The starting design is an 84-residue minibinder that lies against an AraC/XylS-type helix-turn-helix domain-containing protein from Pedobacter.

Target sequence: MQSLFLILNRNRPDGAAKYDRTRSSRFSELVHFIHEHIYEHEKIQSAALAERFGFSVNYLGAFFKRETGQTLRNYIQAYKIELIRNRLSYSTLPIKVISTELGFTDLSHFNKYVRRLTGKSPGKYRSALRSS

Starting design: DPPPSEERREQIRILMRIRRRLRKAIRRVDAAIEAAEAPIPPAGHGPGPARAEAAIAEYQRLFQELLRELDRLDFRLFQLRRAA

A model of the two together, with the target as the first chain:
């Protein structure tokens, strides 16, 4: 019966995971919120996330690292760089437009962000992605 | 429960095919926007500015929708590859 229920597209984990269901649900809500608001930089800051989900900032960091094996900051950075790659690779949007659409208020900050994570300015990164 | 490794690999392959199609669609809509923004030759009698602007706005809306779909798909790929 459990196997048939799982085959019929049940999204709930088995018994051992039941024991951790509340924590797993809170994690899923956190990740969903980050995804929904990835373009709104201020809503996904550690302090804002901690406040929204009723965590201390320290607990949020420990919780996220326990669930994913990486820091919240690194997770968001890895996700944002993929969004940037999509626009640099598959559109002719100006760099300034990309930065604005992804929630950066300062082009200089955006340029530093891309350089820190890729080793290249956004323009050079675009050229490298399109040459590959 | 993460899906079995073969089931996860199949899901990744399906999503990568969809991703390739989305990337193509994004490039086509991007090119259509660029073409619609190009200057009309002096002798041409294209649509008026308001109609051209409305068409561009509609393409820009579609472009943004396709980018968000691509973002959601890449998020699912990211999660599947980490579930190992």
């Amino acid at each position: 019966m459990q196997s048939l229920f799982l085959i019929l597209n049940r999204n709930r984990p088995d018994g051992a995971a039941k024991y951790d269901r509340t924590r797993s649900s809170r994690f899923s809500e956190l990740v969903h919120f980050i995804h929904e608001h990835i373009y709104e930089h201020e809503k996904i800051q550690s302090a804002a996330l901690a406040e929204r989900f009723g965590f201390s900032v320290n607990y949020l960091g420990a919780f996220f690292k326990r669930e994913t094996g990486q820091t919240l900051r690194n997770y968001i950075q890895a996700y944002k760089i993929e969004l940037i790659r999509n626009r640099l690779s598959y559109s002719t949007l100006p760099i300034k437009v990309i930065s604005t659409e992804l929630g950066f208020t300062d082009l200089s900050h955006f340029n530093k962000y891309v350089r820190r994570l890729t080793g290249k300015s956004p323009g050079k990164y675009r050229s490298a992605l399109r040459s590959s | 429960d993460p899906p079995p490794s073969e089931e996860r690999r199949e899901q990744i392959r399906i999503l990568m095919r969809i991703r390739r199609r989305l990337r193509k669609a994004i490039r086509r809509v991007d090119a259509a926007i660029e073409a619609a923004e190009a200057p009309i030759p002096p002798a041409g009698h294209g649509p008026g500015p308001a109609r051209a602007e409305a068409a561009i706005a509609e393409y820009q809306r579609l472009f943004q929708e396709l980018l968000r779909e691509l973002d959601r798909l890449d998020f699912r790929l990211f999660q599947l590859r980490r579930a190992a």

The binder's first helix meets the target's Tyr90, Ser91 and Thr92 through Arg23, Ile26, Arg27 and Asp30. Its second helix runs from Phe63, against target Ser91 and Leu93, to Phe75 and Phe78, with Phe75 resting on target Val31, His35 and Tyr79. In between, binder Asp71 forms a salt bridge with target Arg87 and a hydrogen bond with target Tyr39.

All structures and binding effects here are model predictions, and experiments might show otherwise. Each mutant is built on and compared with the template, the best design so far, which changes only where stated. Mutations are always in the binder.

## Mutant 1: position 68

Arg68→Leu, within the binding region, is predicted to strongly disfavor binding. The arginine, on the second helix, lies against target Tyr39, and with leucine the binder has no reliable placement. A short aliphatic side chain probably cannot replace arginine's reach and its flat, polar end.

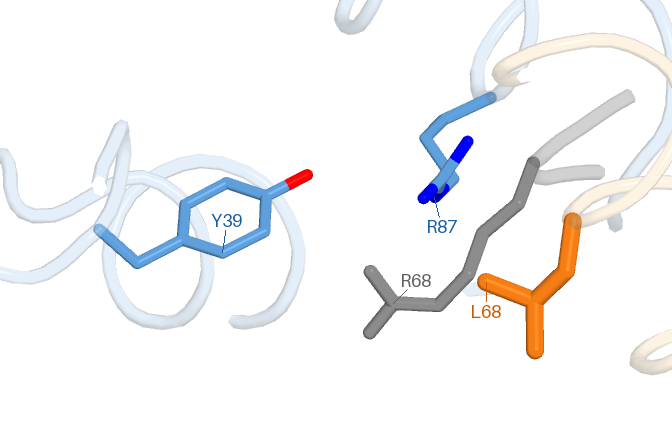
Arg68→Leu near target Tyr39 and Arg87, with the old side chain in gray, the new one in orange and target residues in blue. These views use one predicted model apiece and draw its polar contacts as dashes; the text follows the consensus of the predictions, so the two can differ.

## Mutant 2: positions 63, 67 and 82

Probably, Phe63→Leu, Leu67→Pro and Arg82→Tyr leave the binder holding the target far less tightly. In the template, Phe63 contacts target Ser91 and Leu93, Leu67 rests on target Arg87, and Arg82 only grazes the target. The mutant's position is uncertain. Proline disrupts helices and is the natural suspect, but its effect is not isolated.

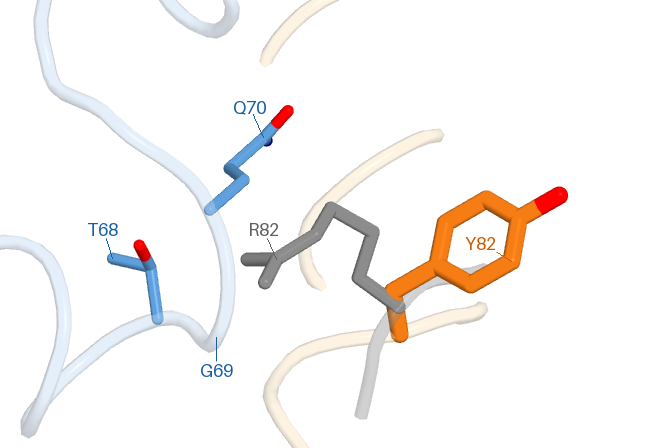
Arg82→Tyr overlaid on the template's pose, near target Thr68, Gly69 and Gln70.

## Mutant 3: positions 27, 30 and 79

The predicted effect of Arg27→Gln, Asp30→Ser and Gln79→Leu on binding, judged against the template, is a reduction. Arg27 lies on target Tyr90, Asp30 hydrogen-bonds to the side chain and backbone of target Thr92, and Gln79 brushes target Val31. No dependable complex emerges, perhaps because two neighboring contacts of the first helix change at once.

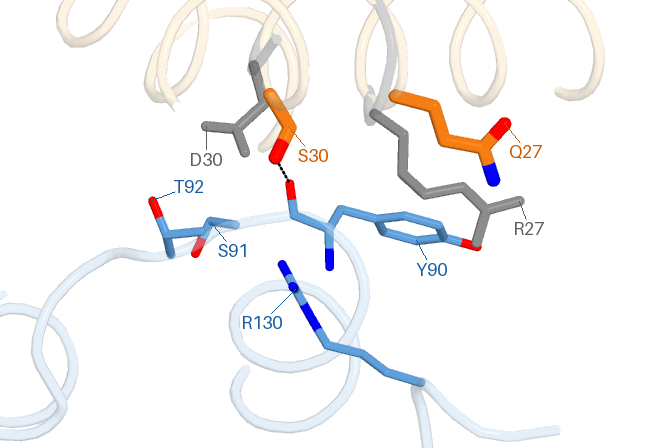
Asp30→Ser and Arg27→Gln near target Tyr90, Ser91 and Thr92.

## Mutant 4: position 70

With Leu70→Glu, predicted binding suffers severely. The leucine sits against target Asn86, midway along the contact face, and the mutant finds no settled pose. A carboxylate may be costly to bury here, especially near the binder's own Asp71 and Asp74.

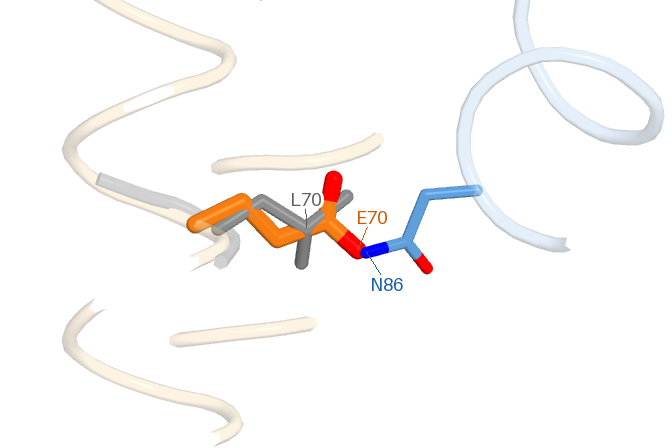
Leu70→Glu overlaid on the template's pose, beside target Asn86.

## Mutant 5: positions 1, 75 and 78

Once Asp1→Lys, Phe75→Ser and Phe78→Tyr are made, the modelled interaction is badly undermined. Asp1 has no lasting contact, whereas Phe75 covers target Val31, His35 and Tyr79, and Phe78 meets target Tyr75 and Ala78. The mutant cannot be placed with confidence. Trading a large hydrophobic ring for serine is a plausible cause, though the other mutations may contribute.

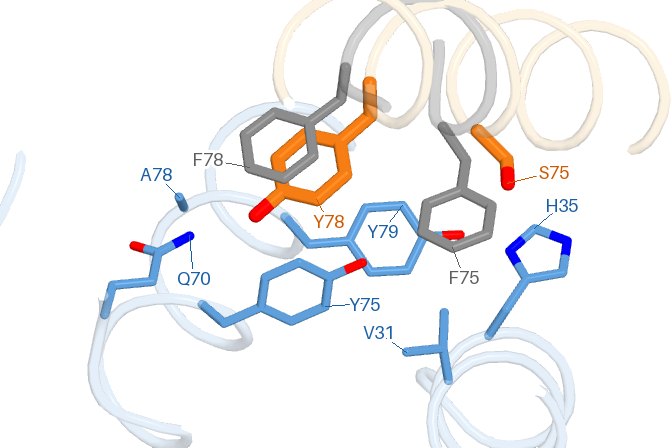
Phe75→Ser and Phe78→Tyr overlaid on the template's pose, near target Val31, His35, Tyr75 and Tyr79.

## Mutant 6: position 68

In the Arg68→Gln variant, predicted recognition of the target is much poorer than in the template. As with leucine, no trustworthy pose remains to show a contact with target Tyr39. Polarity alone seems insufficient, and arginine's length, charge or planar guanidinium group may matter.

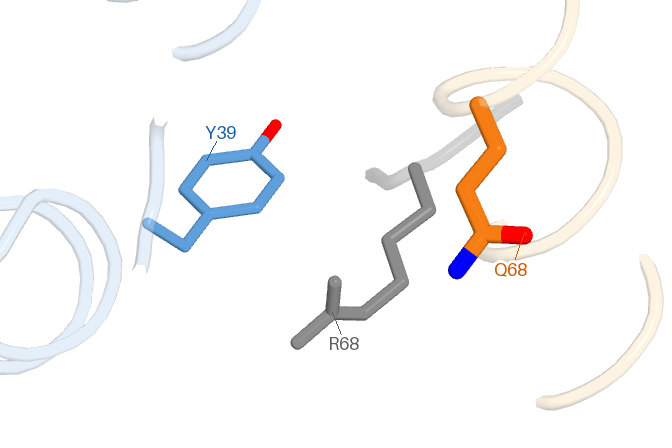
Arg68→Gln beside target Tyr39.

## Mutant 7: position 27

Arg27→Lys, on the first helix, is predicted to disfavor binding. The arginine rests against target Tyr90, and the lysine mutant's placement is unclear. Since the charge is retained, the loss suggests that the flat guanidinium suits the tyrosine ring better in this template.

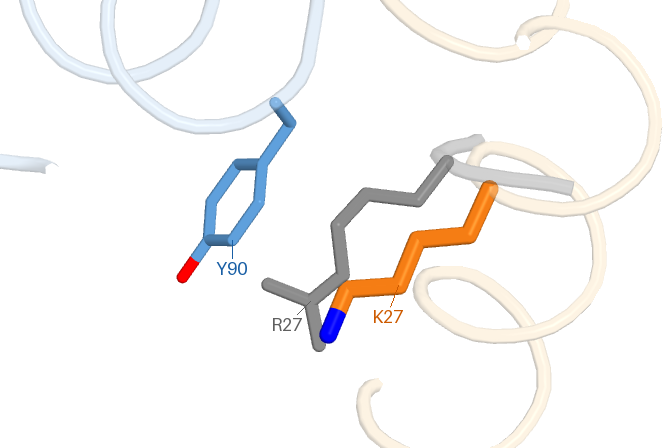
Arg27→Lys beside target Tyr90.

## Mutant 8: position 63

Phe63→Ile probably leaves the binder holding the target much more tightly. Phenylalanine touches target Ser91 and Leu93, while isoleucine keeps only Leu93, and the binder shifts. Binder Gln60 now reaches target Leu93, and binder Arg68 gains a salt bridge to target Glu101. Binder Gln64 trades its hydrogen bond to that glutamate for packing, and binder Ile26 and Arg27 leave target Tyr90.

The smaller side chain seems to let the second helix seat better, even at the cost of other contacts. This mutant becomes the template.

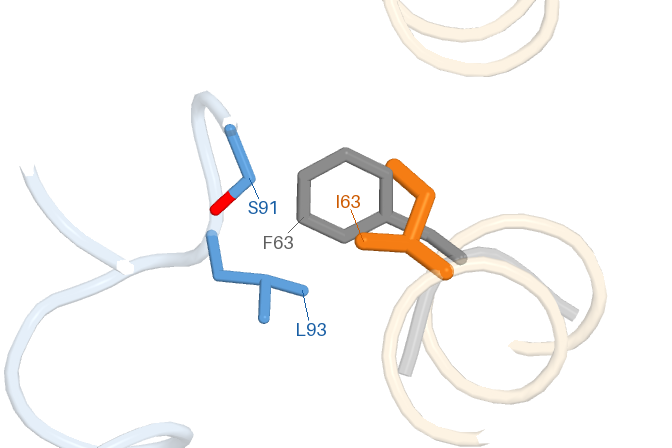
Phe63→Ile near target Ser91 and Leu93, with the old binder overlaid on the new pose.

## Mutant 9: positions 68, 78 and 81

The computed effect of Arg68→His, Phe78→Tyr and Arg81→Tyr on binding is about neutral. His68 stays against target Tyr39 and replaces the salt bridge to target Glu101 with a hydrogen bond. Phe78 has no stable contact in this template, and its replacement only skims target Val31 and Tyr75. Position 81 makes no lasting contact either way. Histidine, flat and able to donate a hydrogen bond, may cover both of arginine's roles.

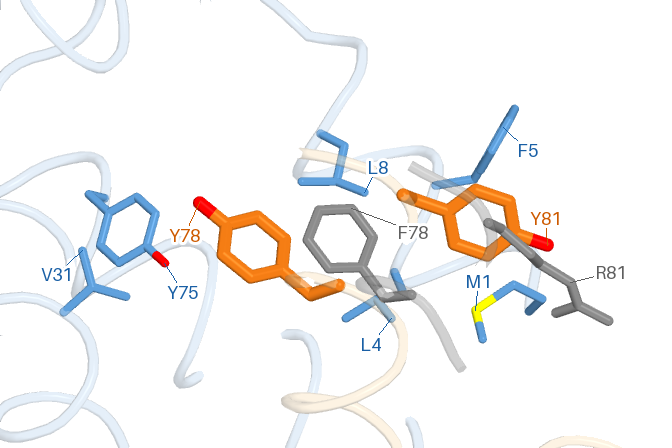
Phe78→Tyr and Arg81→Tyr near target Phe5, Leu8, Val31 and Tyr75.

## Mutant 10: position 30

As for Asp30→Ser, predicted binding is essentially unaffected. Serine keeps the packing and backbone hydrogen bond at target Thr92, but loses the bond to its side chain and the contact with target Ser91. The pose shifts, returning binder Ile26 and Arg27 to target Tyr90 and bringing binder Arg68 near the like-charged target Arg87. A small hydrogen-bonding residue appears sufficient here.

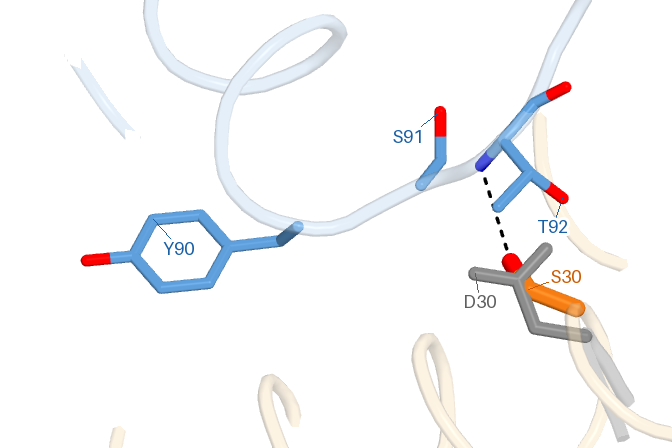
Asp30→Ser near target Tyr90, Ser91 and Thr92.

## Mutant 11: positions 63, 68 and 78

Once Ile63→Phe, Arg68→Glu and Phe78→Val are made, the predicted interaction is severely undermined. No convincing pose is found. Restoring phenylalanine against target Leu93 undoes the earlier gain, and glutamate puts a negative charge where arginine pairs with target Glu101. Both likely hurt, while Phe78 has no regular contact to lose.

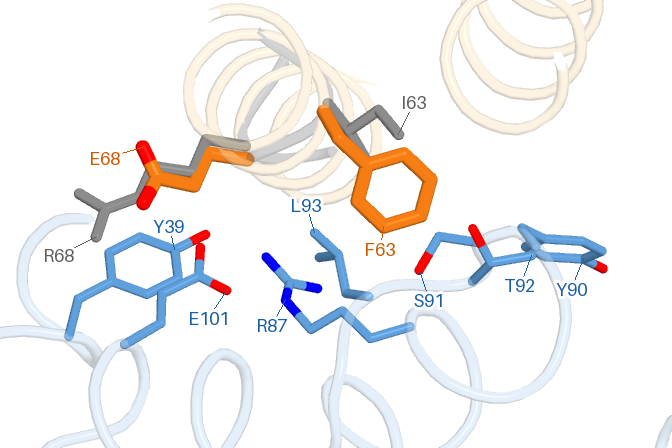
Arg68→Glu and Ile63→Phe overlaid on the template's pose, near target Tyr39, Arg87, Leu93 and Glu101.

## Mutant 12: position 78

In the Phe78→Met variant, modelled recognition is roughly equal to the template's. Where phenylalanine has no persistent partner, methionine reaches Leu4, Phe5 and Leu8 near the target's N-terminus. These added hydrophobic contacts bring no evident benefit, perhaps because they lie outside the main site.

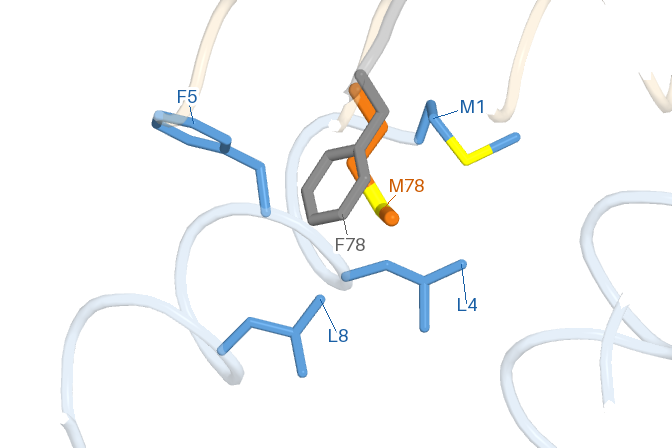
Phe78→Met near target Leu4, Phe5 and Leu8.

## Mutant 13: positions 19, 68 and 82

Arg19→Lys, Arg68→Phe and Arg82→Tyr together are predicted to disfavor binding. Position 19 loses a faint contact with target Tyr90, which binder Ile26 now touches. Tyr82, unlike the arginine it replaces, packs against target Asn9 and makes a backbone hydrogen bond to target Arg12. Phe68 lies against target Tyr39 and Glu101 but cannot form the salt bridge. Losing that polar pairing may outweigh the additions, though the mutations are not separated.

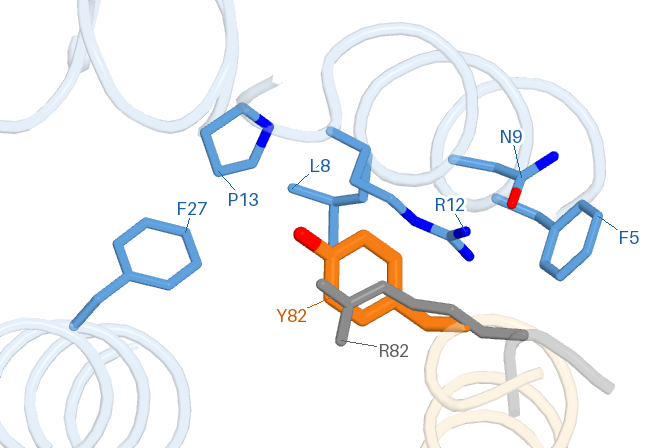
Arg82→Tyr near target Leu8, Asn9 and Arg12.

## Mutant 14: position 75

Probably, Phe75→Leu leaves the binder holding the target about as tightly. Phenylalanine spans target Val31, His32 and His35, and leucine retains only His35. Meanwhile, binder Leu67, Leu70 and Asp71 gain contacts with target Asn86, which may compensate. An aromatic ring appears unnecessary here when a sizeable hydrophobic group remains.

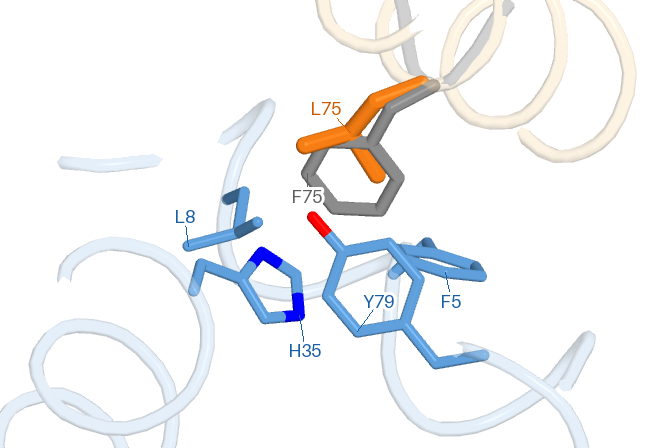
Phe75→Leu near target His35 and Tyr79, with the old binder overlaid on the new pose.

## Mutant 15: positions 5, 60 and 64

The predicted effect of Ser5→Asp, Gln60→Trp and Gln64→Ile on binding is an improvement. Position 5 has no stable contact before or after. Trp60 keeps glutamine's contacts with target Leu93 and Pro94 and extends to Val97, while Ile64 stays on target Glu101 but leaves Leu93. As the pose shifts, binder Arg19 hydrogen-bonds to target Tyr90. Binder Arg68 adds a hydrogen bond to the backbone of target Glu101, though it also approaches the positive target Arg87.

Covering a nonpolar patch with tryptophan is a plausible source of the gain, but no mutation is tested alone. All three pass into the new template.

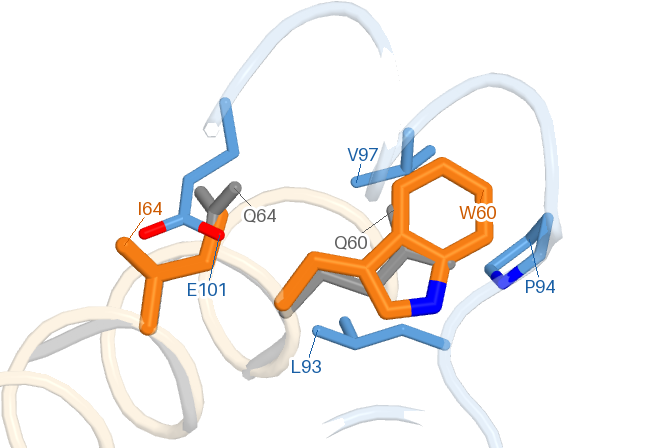
Gln60→Trp and Gln64→Ile near target Leu93, Pro94, Val97 and Glu101.

## Mutant 16: positions 30, 37 and 45

With Asp30→Ser, Glu37→Lys and His45→Gly, computed binding is largely unaffected. Positions 37 and 45 stay out of regular contact. Ser30 packs against target Ser91 and Thr92, again keeping the backbone hydrogen bond but not the side-chain one. The binder shifts, so that its Arg23, Ile26 and Arg27 gain contacts with target Tyr90 as its Arg19 and Leu70 lose theirs. That tyrosine seems to accept several arrangements.

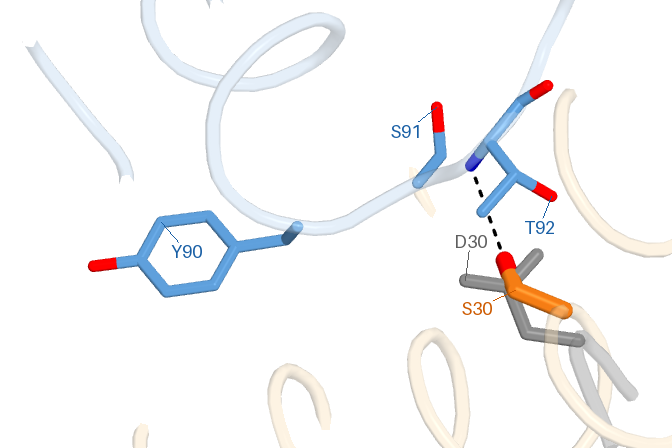
Asp30→Ser beside target Tyr90, Ser91 and Thr92.

## Mutant 17: positions 23, 79 and 81

Once Arg23→Ile, Gln79→Val and Arg81→Tyr are made, the modelled interaction is preserved much as in the template. Ile23 packs against target Tyr90 as arginine does, Val79 gives up a hydrogen bond to target His32, and Tyr81 gains a contact with target Phe5. In the shifted pose, binder Leu70, Phe78 and Arg82 meet target Asn86, Phe5 and Leu8, respectively. Gains and losses may cancel, or each may matter little.

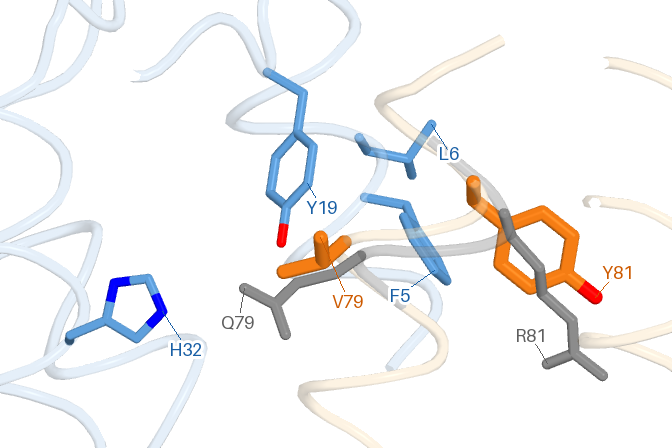
Gln79→Val and Arg81→Tyr near target Phe5, Leu6, Tyr19 and His32.

## Mutant 18: position 41

In the Pro41→Val variant, predicted recognition is about equal to the template's. Neither residue makes a lasting target contact from this loop. The hydrogen bond from binder Arg19 to target Tyr90 disappears, for no obvious local reason, which suggests that it is dispensable.

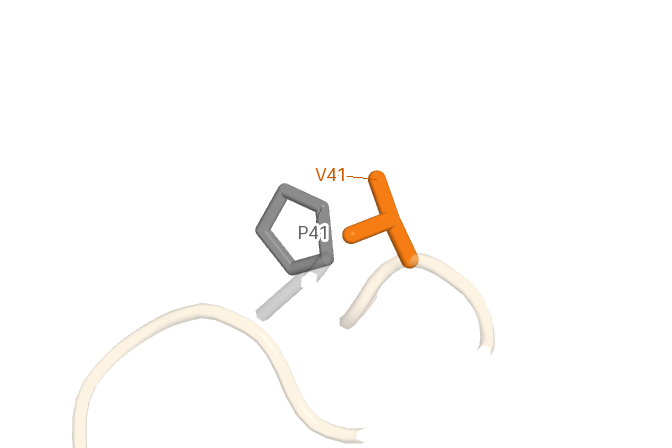
Pro41→Val, with no target residue close enough to be drawn.

## Mutant 19: position 63

Ile63→Trp, within the binding region, is predicted to disfavor binding. Tryptophan adds target Ser91 and Thr92 to isoleucine's contact with Leu93, but the binder shifts. Binder Ile26 and Asp30 lose contact with target Ser91, and binder Arg19 loses its bond to target Tyr90. As with phenylalanine, a bulky ring here seems to interfere with how the neighboring residues sit.

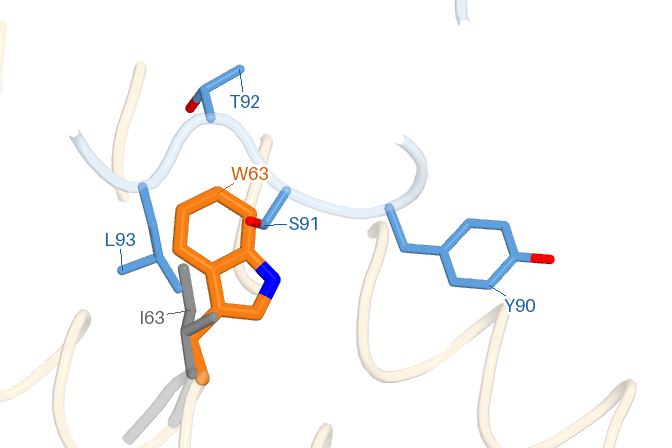
Ile63→Trp near target Tyr90, Ser91, Thr92 and Leu93.

## The resulting design

The best design overall is mutant 15, which carries Ser5→Asp, Gln60→Trp, Phe63→Ile and Gln64→Ile. It is predicted to bind far better than the starting design, and its interface is modelled with confidence.

Final sequence: DPPPDEERREQIRILMRIRRRLRKAIRRVDAAIEAAEAPIPPAGHGPGPARAEAAIAEYWRLIIELLRELDRLDFRLFQLRRAA

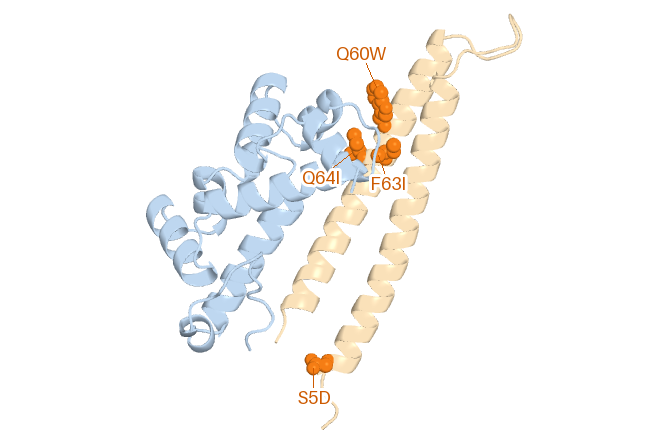
The whole final complex, with the target in pale blue, the binder in pale orange and the side chains that differ from the start as orange spheres.

## What the target wants from a binder

The predictions favor a compact hydrophobic residue at binder position 63, against target Leu93, with isoleucine outperforming both phenylalanine and tryptophan. Bulk appears better placed at 60, over target Leu93, Pro94 and Val97, although Trp60 is supported only together with Ile64 and Asp5.

At binder position 68, they favor a flat-ended hydrogen-bond donor that serves both target Tyr39 and Glu101: arginine, or possibly histidine. Leucine and glutamine fare badly there, and mutants containing glutamate or phenylalanine also lose ground. The middle of the second helix is best kept nonpolar at 67 and 70, avoiding proline at the former and glutamate at the latter. Binder Asp71 pairs with target Arg87 and Tyr39 in both the starting and final designs, but is never varied. Position 75 accepts phenylalanine or leucine against target His35, while serine is suspect.

On the binder's first helix, aspartate or serine at 30 can hold the backbone of target Thr92. Contacts with target Tyr90 can rearrange, though the starting design prefers arginine to lysine at 27. Extra contacts from binder positions 78, 81 and 82 to the target's N-terminal segment bring no predicted gain in these mutants, so the predictions favor a good fit around target Leu93 and Glu101 over a wider footprint.